The starting design is a 93-residue minibinder that lays its first and fourth helices against a largely helical patch of the TnpV protein from Agathobacter rectalis.

Target: MNMELDYMQSGDYLIPNIVPNQQSNEPLGRMARLHRRWLETKHHGNFTALLMQGVLEDTCLEVGHKAEAEIDRLMEKMMKEENVTEELKRQDQMEWVRQVNNIKARAEEIVLETIVYTL

Starting design: SEEEILKLDEIFVRNAYASAVAKLLVADDPEKAIEEILKSIREGIEAFKKQLAEKYGKSLEEIEAIVFGKEDQEFFLEVLRKFLERIVEERRS

Structure prediction before any mutation:
Amino acid sequence: MNMELDYMQSGDYLIPNIVPNQQSNEPLGRMARLHRRWLETKHHGNFTALLMQGVLEDTCLEVGHKAEAEIDRLMEKMMKEENVTEELKRQDQMEWVRQVNNIKARAEEIVLETIVYTL
Amino acid sequence: SEEEILKLDEIFVRNAYASAVAKLLVADDPEKAIEEILKSIREGIEAFKKQLAEKYGKSLEEIEAIVFGKEDQEFFLEVLRKFLERIVEERRS
Repeated sequence: MNMELDYMQSGDYLIPNIVPNQQSNEPLGRMARLHRRWLETKHHGNFTALLMQGVLEDTCLEVGHKAEAEIDRLMEKMMKEENVTEELKRQDQMEWVRQVNNIKARAEEIVLETIVYTL
Repeated sequence: SEEEILKLDEIFVRNAYASAVAKLLVADDPEKAIEEILKSIREGIEAFKKQLAEKYGKSLEEIEAIVFGKEDQEFFLEVLRKFLERIVEERRS
């Protein structure tokens, strides 16, 4: 006997109620939100698939966490390579902040291309 | 139109998931059924793309630029596999 699928509401979507849907309550950070929107607009079939599994939010969180970890890694590497140090911060805190912000922006561009906007 | 193709794609995806789950729940050997289900869904995707190509007078390549391009299709099947495996694992408890 095959049964009809039960559905439950998830935002503006109905999803099958097959496996307990226990996704995190963690709010999506910026990188996770960018991934979610990219899936929704550029990969809608797979966005729908992740919704039906009840794992869309956790998938986006995982991508966001991976993206933030890689940004941290790149920033550490780039700060070392470009001599953005604690001595600079003590000598000229405003210049230190400018250089850190520039490094973060460049690291974010890399991470957007390689992690956030990828399946 | 492309808008119509995208709507049909969403319907196809929903039906594919419902069908896959239904088949898994009645299978005598659920772990072995997963591979049979995935094979059937892959064949269904290919048939779907050919039907869209015929219906809208487009080449298969033009359809694949809109739905189920190679990367999207591989991702879809992998996500579906993980979903079915999770169902089997949960029901073992």

From binder helix 1, Glu10, Val13, Arg14 and Tyr17 cover target residues between His44 and Met52. From helix 4, Asp72 hydrogen-bonds to the target's His43 and Asn46, while Phe75, Phe76 and Phe83 supply aromatic packing. All structures and outcomes here are computed predictions, and real binding may differ. Each candidate is compared with the reference, the best design so far.

## Candidate 1

What does Phe83Gln do in helix 4?

Predicted affinity falls sharply. Phe83 rests against the target's Ile18 and Gln53, and with glutamine the binder cannot be placed reliably. A smaller, polar amide probably cannot replace the ring's packing.

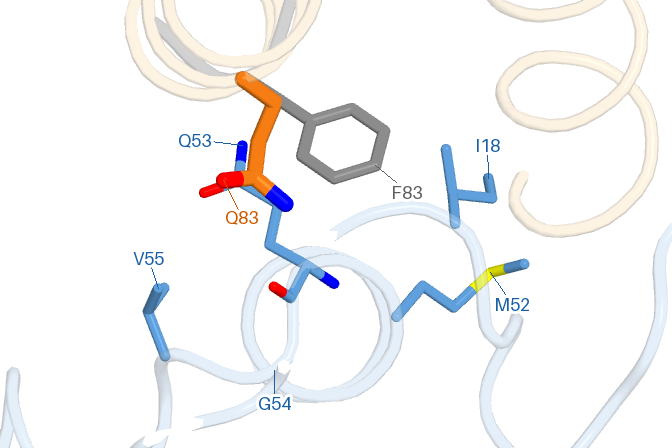
Phe83Gln overlaid on the reference pose, with the old side chain gray, the new one orange, and target residues including Ile18 and Gln53 blue. Only one of the repeated predictions is pictured each time, with dashes for its possible hydrogen bonds; the text goes by what most predictions agree on, which may be fewer bonds.

## Candidate 2

How does Leu80Arg, also in helix 4, fare?

It ranks far worse. Leu80 only grazes the target's Gln53, yet arginine leaves the docking uncertain. That slight contact explains little, though a long, charged side chain may be hard to accommodate here.

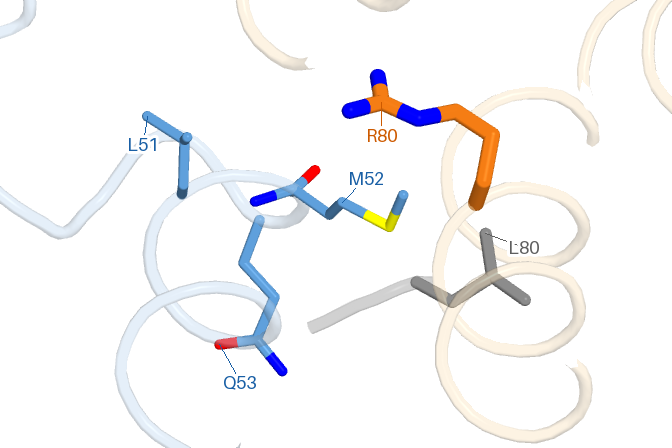
Leu80Arg beside target Leu51, Met52 and Gln53.

## Candidate 3

What follows from Tyr17His + Glu71Asp + Ile87Val?

Predicted binding is much weaker. In the reference, Tyr17 covers target Ala49 and Met52, while Glu71 and Ile87 in helix 4 meet target Leu119 and Ile18, respectively. All three side chains shrink, and no dependable arrangement emerges. Lost reach is plausible, but no single replacement can be blamed.

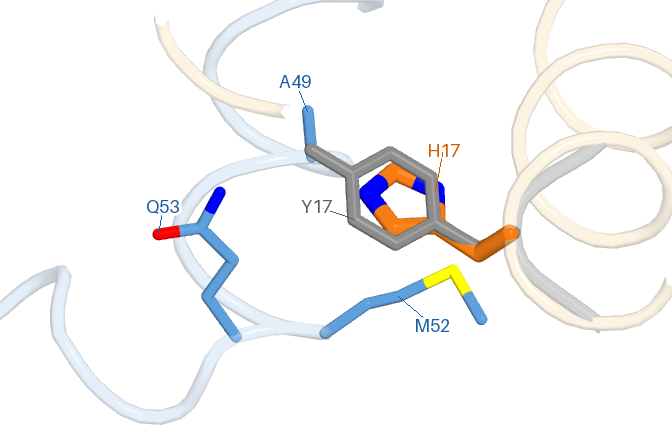
Tyr17His overlaid on the reference pose near target Ala49, Met52 and Gln53.

## Candidate 4

What is the effect of Val21Trp in helix 1?

The predicted effect is strongly negative. Valine touches the target's Ile18, whereas the tryptophan variant has no convincing fit. Both residues are hydrophobic, so bulk is the likelier problem.

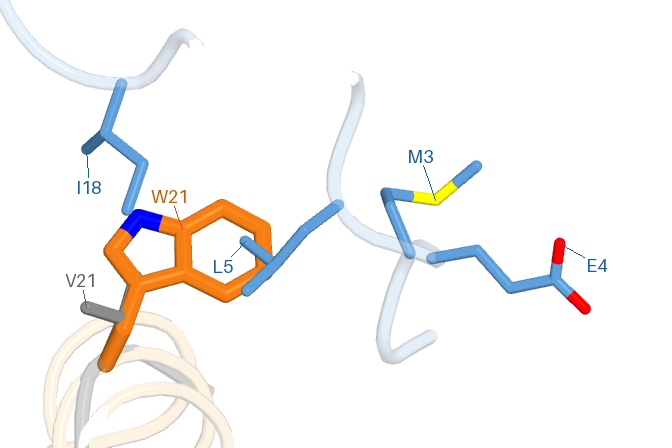
Val21Trp overlaid on the reference pose near target Leu5 and Ile18.

## Candidate 5

How does Tyr17Glu compare?

It ranks far worse, with no trustworthy placement. The tyrosine lies over target Ala49 and Met52, a nonpolar surface that presumably offers a carboxylate nothing in return for shedding its water.

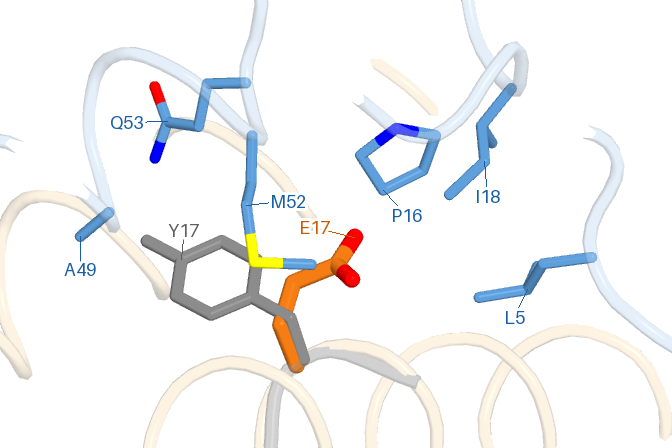
Tyr17Glu overlaid on the reference pose near target Ala49, Met52 and Gln53.

## Candidate 6

What happens with Asp9Leu + Phe75Val + Phe76Asn?

Predicted affinity drops steeply. Asp9 in helix 1 only brushes target Gly45, but Phe75 contacts target Asn46, Leu50 and Leu119, and Phe76 covers target Ala49. Removing both rings may be why the docking becomes uncertain, although Leu9 could contribute.

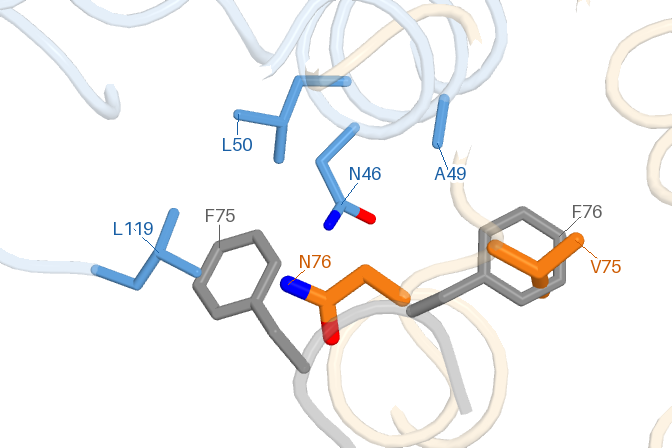
Phe75Val and Phe76Asn overlaid on the reference pose near target Asn46, Ala49, Leu50 and Leu119.

## Candidate 7

Where does Asp9Asn + Arg14Glu + Ala22Val, all in helix 1, rank?

It ranks far worse and cannot be docked reliably. Asp9 and Ala22 have little or no target contact, whereas Arg14 hydrogen-bonds to the backbone of target Leu14 and leans on target Thr48 and Met52. Its charge reversal is a natural suspect, but is not isolated.

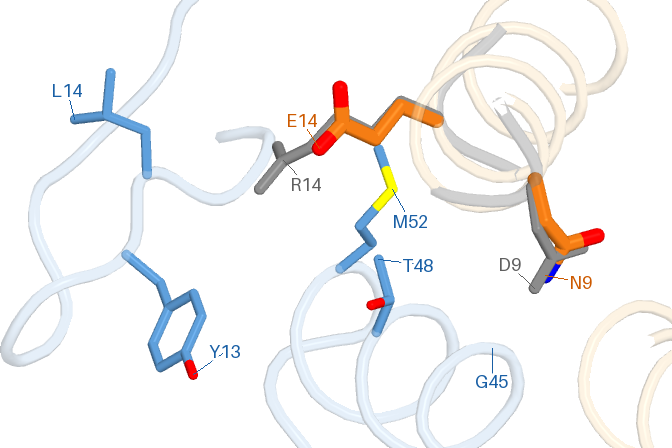
Arg14Glu and Asp9Asn overlaid on the reference pose near target Leu14, Gly45, Thr48 and Met52.

## Candidate 8

What does Arg14Leu do alone?

Predicted binding is far weaker, and the binder's position is unresolved. Leucine offers nonpolar surface but no side-chain donor for the target's Leu14 backbone, suggesting that arginine's reach or polar tip matters.

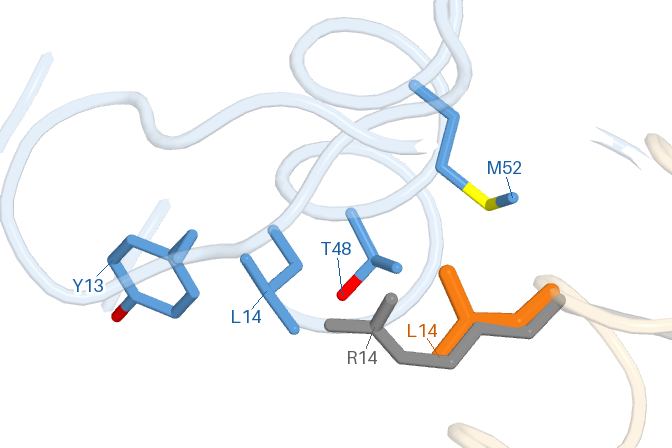
Arg14Leu overlaid on the reference pose near target Leu14, Thr48 and Met52.

## Candidate 9

What comes of Asp9Glu?

Predicted affinity rises sharply. Where aspartate hardly reaches target Gly45, glutamate packs against it and hydrogen-bonds to its backbone. One extra methylene apparently brings the same acidic group within range. The binder's Asp72 also gains packing with target His43. This candidate replaces the starting design as the reference.

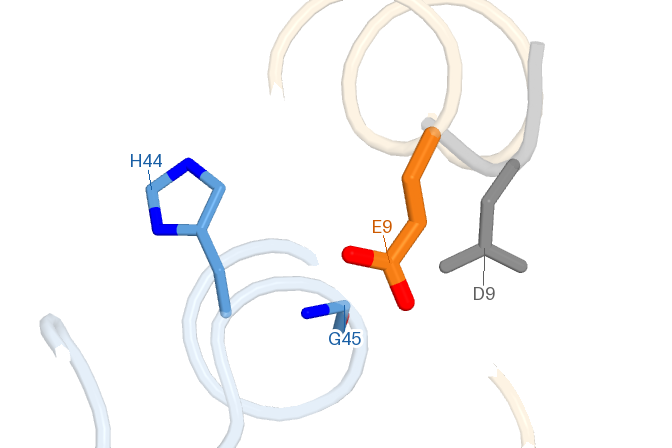
Asp9Glu beside target His44 and Gly45.

## Candidate 10

How does Arg14His + Phe83Tyr + Glu90Leu fare?

It ranks worse, and the binder shifts. Position 14 trades target Met52 for Leu5, Pro16 and a hydrogen bond to the Asn17 backbone. Position 83 leaves target Gln53 and merely skims Leu14 and Ile15, while position 90 in helix 4 newly meets target Tyr13. The new contacts seem not to repay those lost.

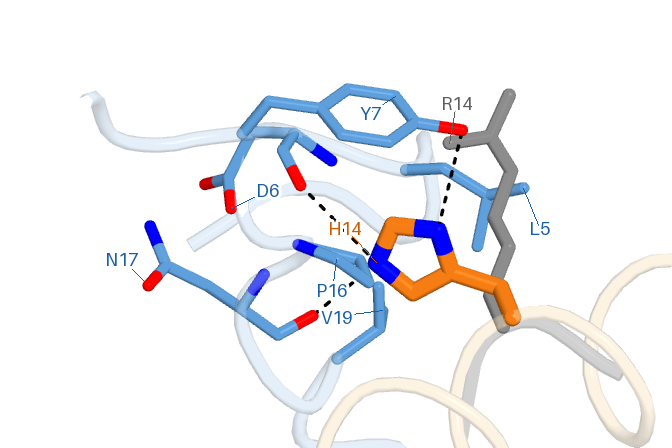
Arg14His near target Leu5, Pro16 and Asn17, with the reference binder overlaid on the new pose.

## Candidate 11

What follows from Leu6Asn + Leu25Ala + Val79Asn?

Predicted binding is stronger. In helix 1, Asn6 settles against target His44, which leucine only grazes, and position 25 still has no steady contact. In helix 4, position 79 gives up target Leu50 but keeps its backbone hydrogen bond to target Gln53. The binder's Glu10 also gains packing with target Thr48. Closer seating of helix 1 may explain the gain, though the credit cannot be divided. All three replacements join Glu9 in the reference.

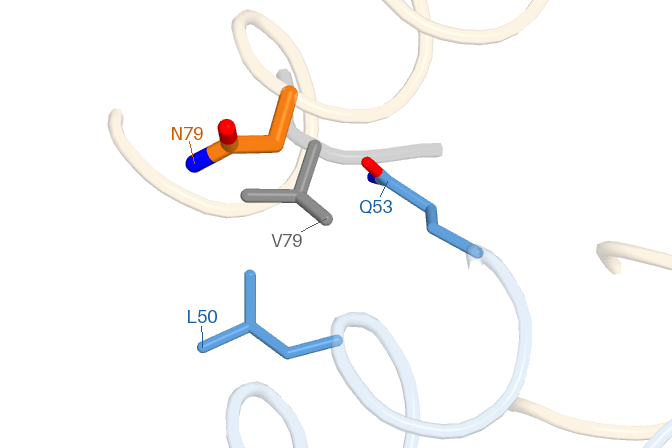
Val79Asn beside target Leu50 and Gln53.

## Candidate 12

What is the effect of Val21Met + Phe76Ser + Glu90Asp?

The predicted effect is negative, and the binder sits differently. Phe76 covers target Ala49 and bonds through its backbone to target Asn46, but serine holds neither contact. Met21 reaches target Ile15, whereas Val21 has no steady partner in this reference, and position 90 stays free. Losing the ring may outweigh the new contact.

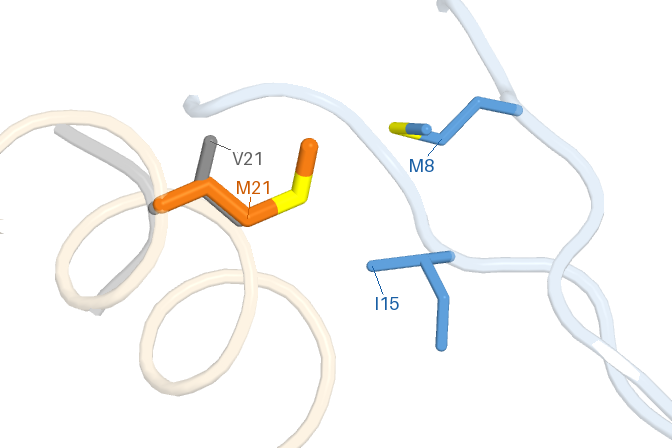
Val21Met near target Met8 and Ile15, with the reference binder overlaid on the new pose.

## Candidate 13

What happens with Val13Trp + Ala22Leu + Leu80His?

Predicted affinity falls a long way. Val13 fits against target Gly45, Thr48 and Ala49, of which tryptophan keeps only Gly45. Nearby, Asn6 loses its packing with target His44, and Glu9 and Glu10 lose their hydrogen bonds, as though the large ring props helix 1 away. Position 22 stays out of contact. His80 gains a hydrogen bond to target Gln53 and Phe75 picks up target Leu50, evidently without compensating.

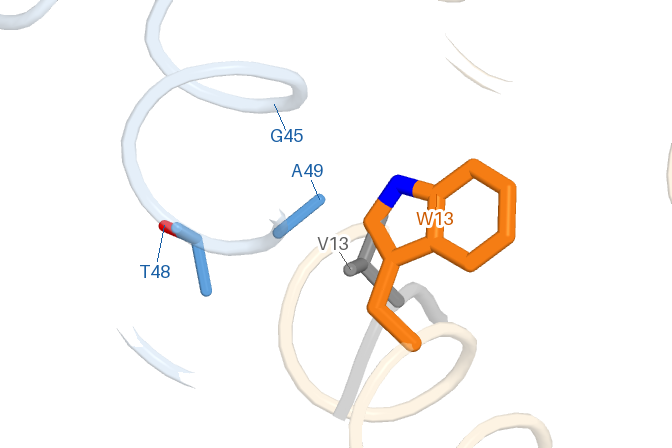
Val13Trp beside target Gly45, Thr48 and Ala49.

## Candidate 14

How does Glu9Gly compare?

It ranks far worse. The packing and hydrogen bond with target Gly45 vanish, and the binder adopts another orientation. This supports the value of glutamate's reach, although glycine may also loosen the helix.

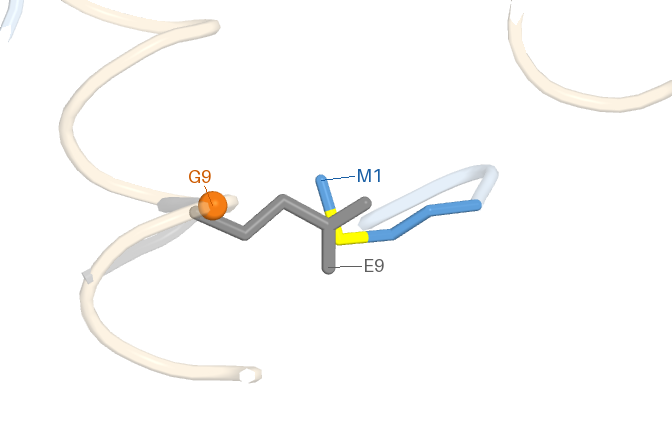
Glu9Gly with target Met1, the reference binder overlaid on the new pose.

## Candidate 15

What does Asn79Ala + Arg86Gln + Ile87Val do in helix 4?

Predicted binding is weaker. Ala79 retains the backbone hydrogen bond to target Gln53, and Val87 still meets target Ile18. Position 86 exchanges glancing contact with target Gln53 and Val55 for packing against Val19. The binder's Glu10 loses target Thr48, but these modest changes do not clearly explain the result.

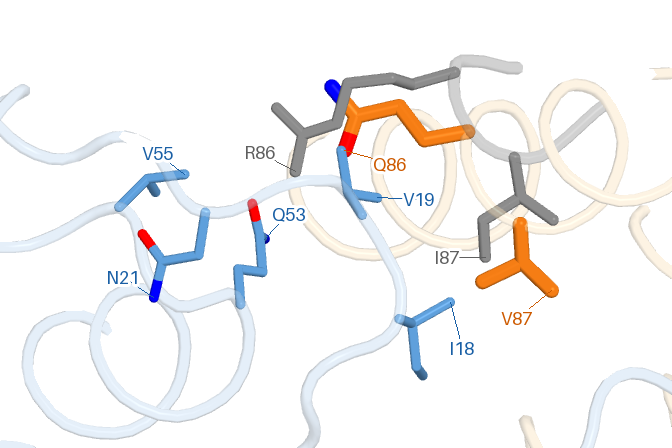
Arg86Gln and Ile87Val near target Ile18, Val19, Gln53 and Val55.

## Candidate 16

What comes of Phe76Met?

The predicted effect is strongly negative, with no reliable bound arrangement. Methionine is hydrophobic too, so the surface at target Ala49 seems to need the broad, rigid ring, which may also help position the binder's backbone against target Asn46.

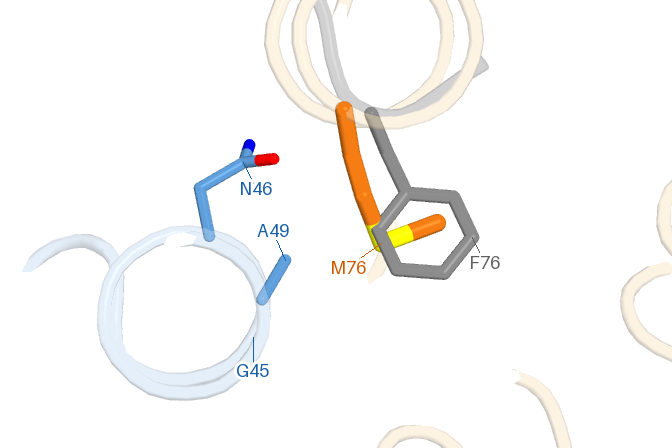
Phe76Met overlaid on the reference pose near target Gly45, Asn46 and Ala49.

## What the predictions favor

The best design is candidate 11, which carries Leu6Asn + Asp9Glu + Leu25Ala + Val79Asn. It ranks far better than the start and has a confidently predicted interface.

Final design: SEEEINKLEEIFVRNAYASAVAKLAVADDPEKAIEEILKSIREGIEAFKKQLAEKYGKSLEEIEAIVFGKEDQEFFLENLRKFLERIVEERRS

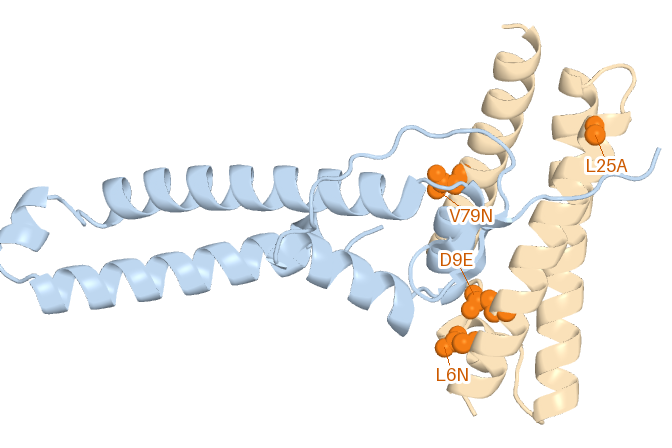
The final complex, with the target pale blue, the binder pale orange and side chains that differ from the start as orange spheres.

The predictions favor polar partners around the target's His43 to Asn46. Binder Glu9, long enough to reach the Gly45 backbone, is the one gain traced to a single replacement. Glu10 and Asp72 add hydrogen bonds but are never varied, and Asn6, Ala25 and Asn79 are supported only as a set.

Along the target's Thr48 to Gln53, they favor a compact valine at binder position 13, arginine at 14, and aromatic rings at Tyr17, Phe76 and Phe83. Binder Phe75 and Ile87 extend the packing to target Leu119 and Ile18, respectively, though they, like Val13, are changed only in combinations.

The changes to avoid are removing those rings, shortening Glu9, replacing Arg14, placing arginine at 80, and putting tryptophan at 21 or, probably, 13. Extra contacts bring no net predicted benefit here when they come at the cost of the central ones.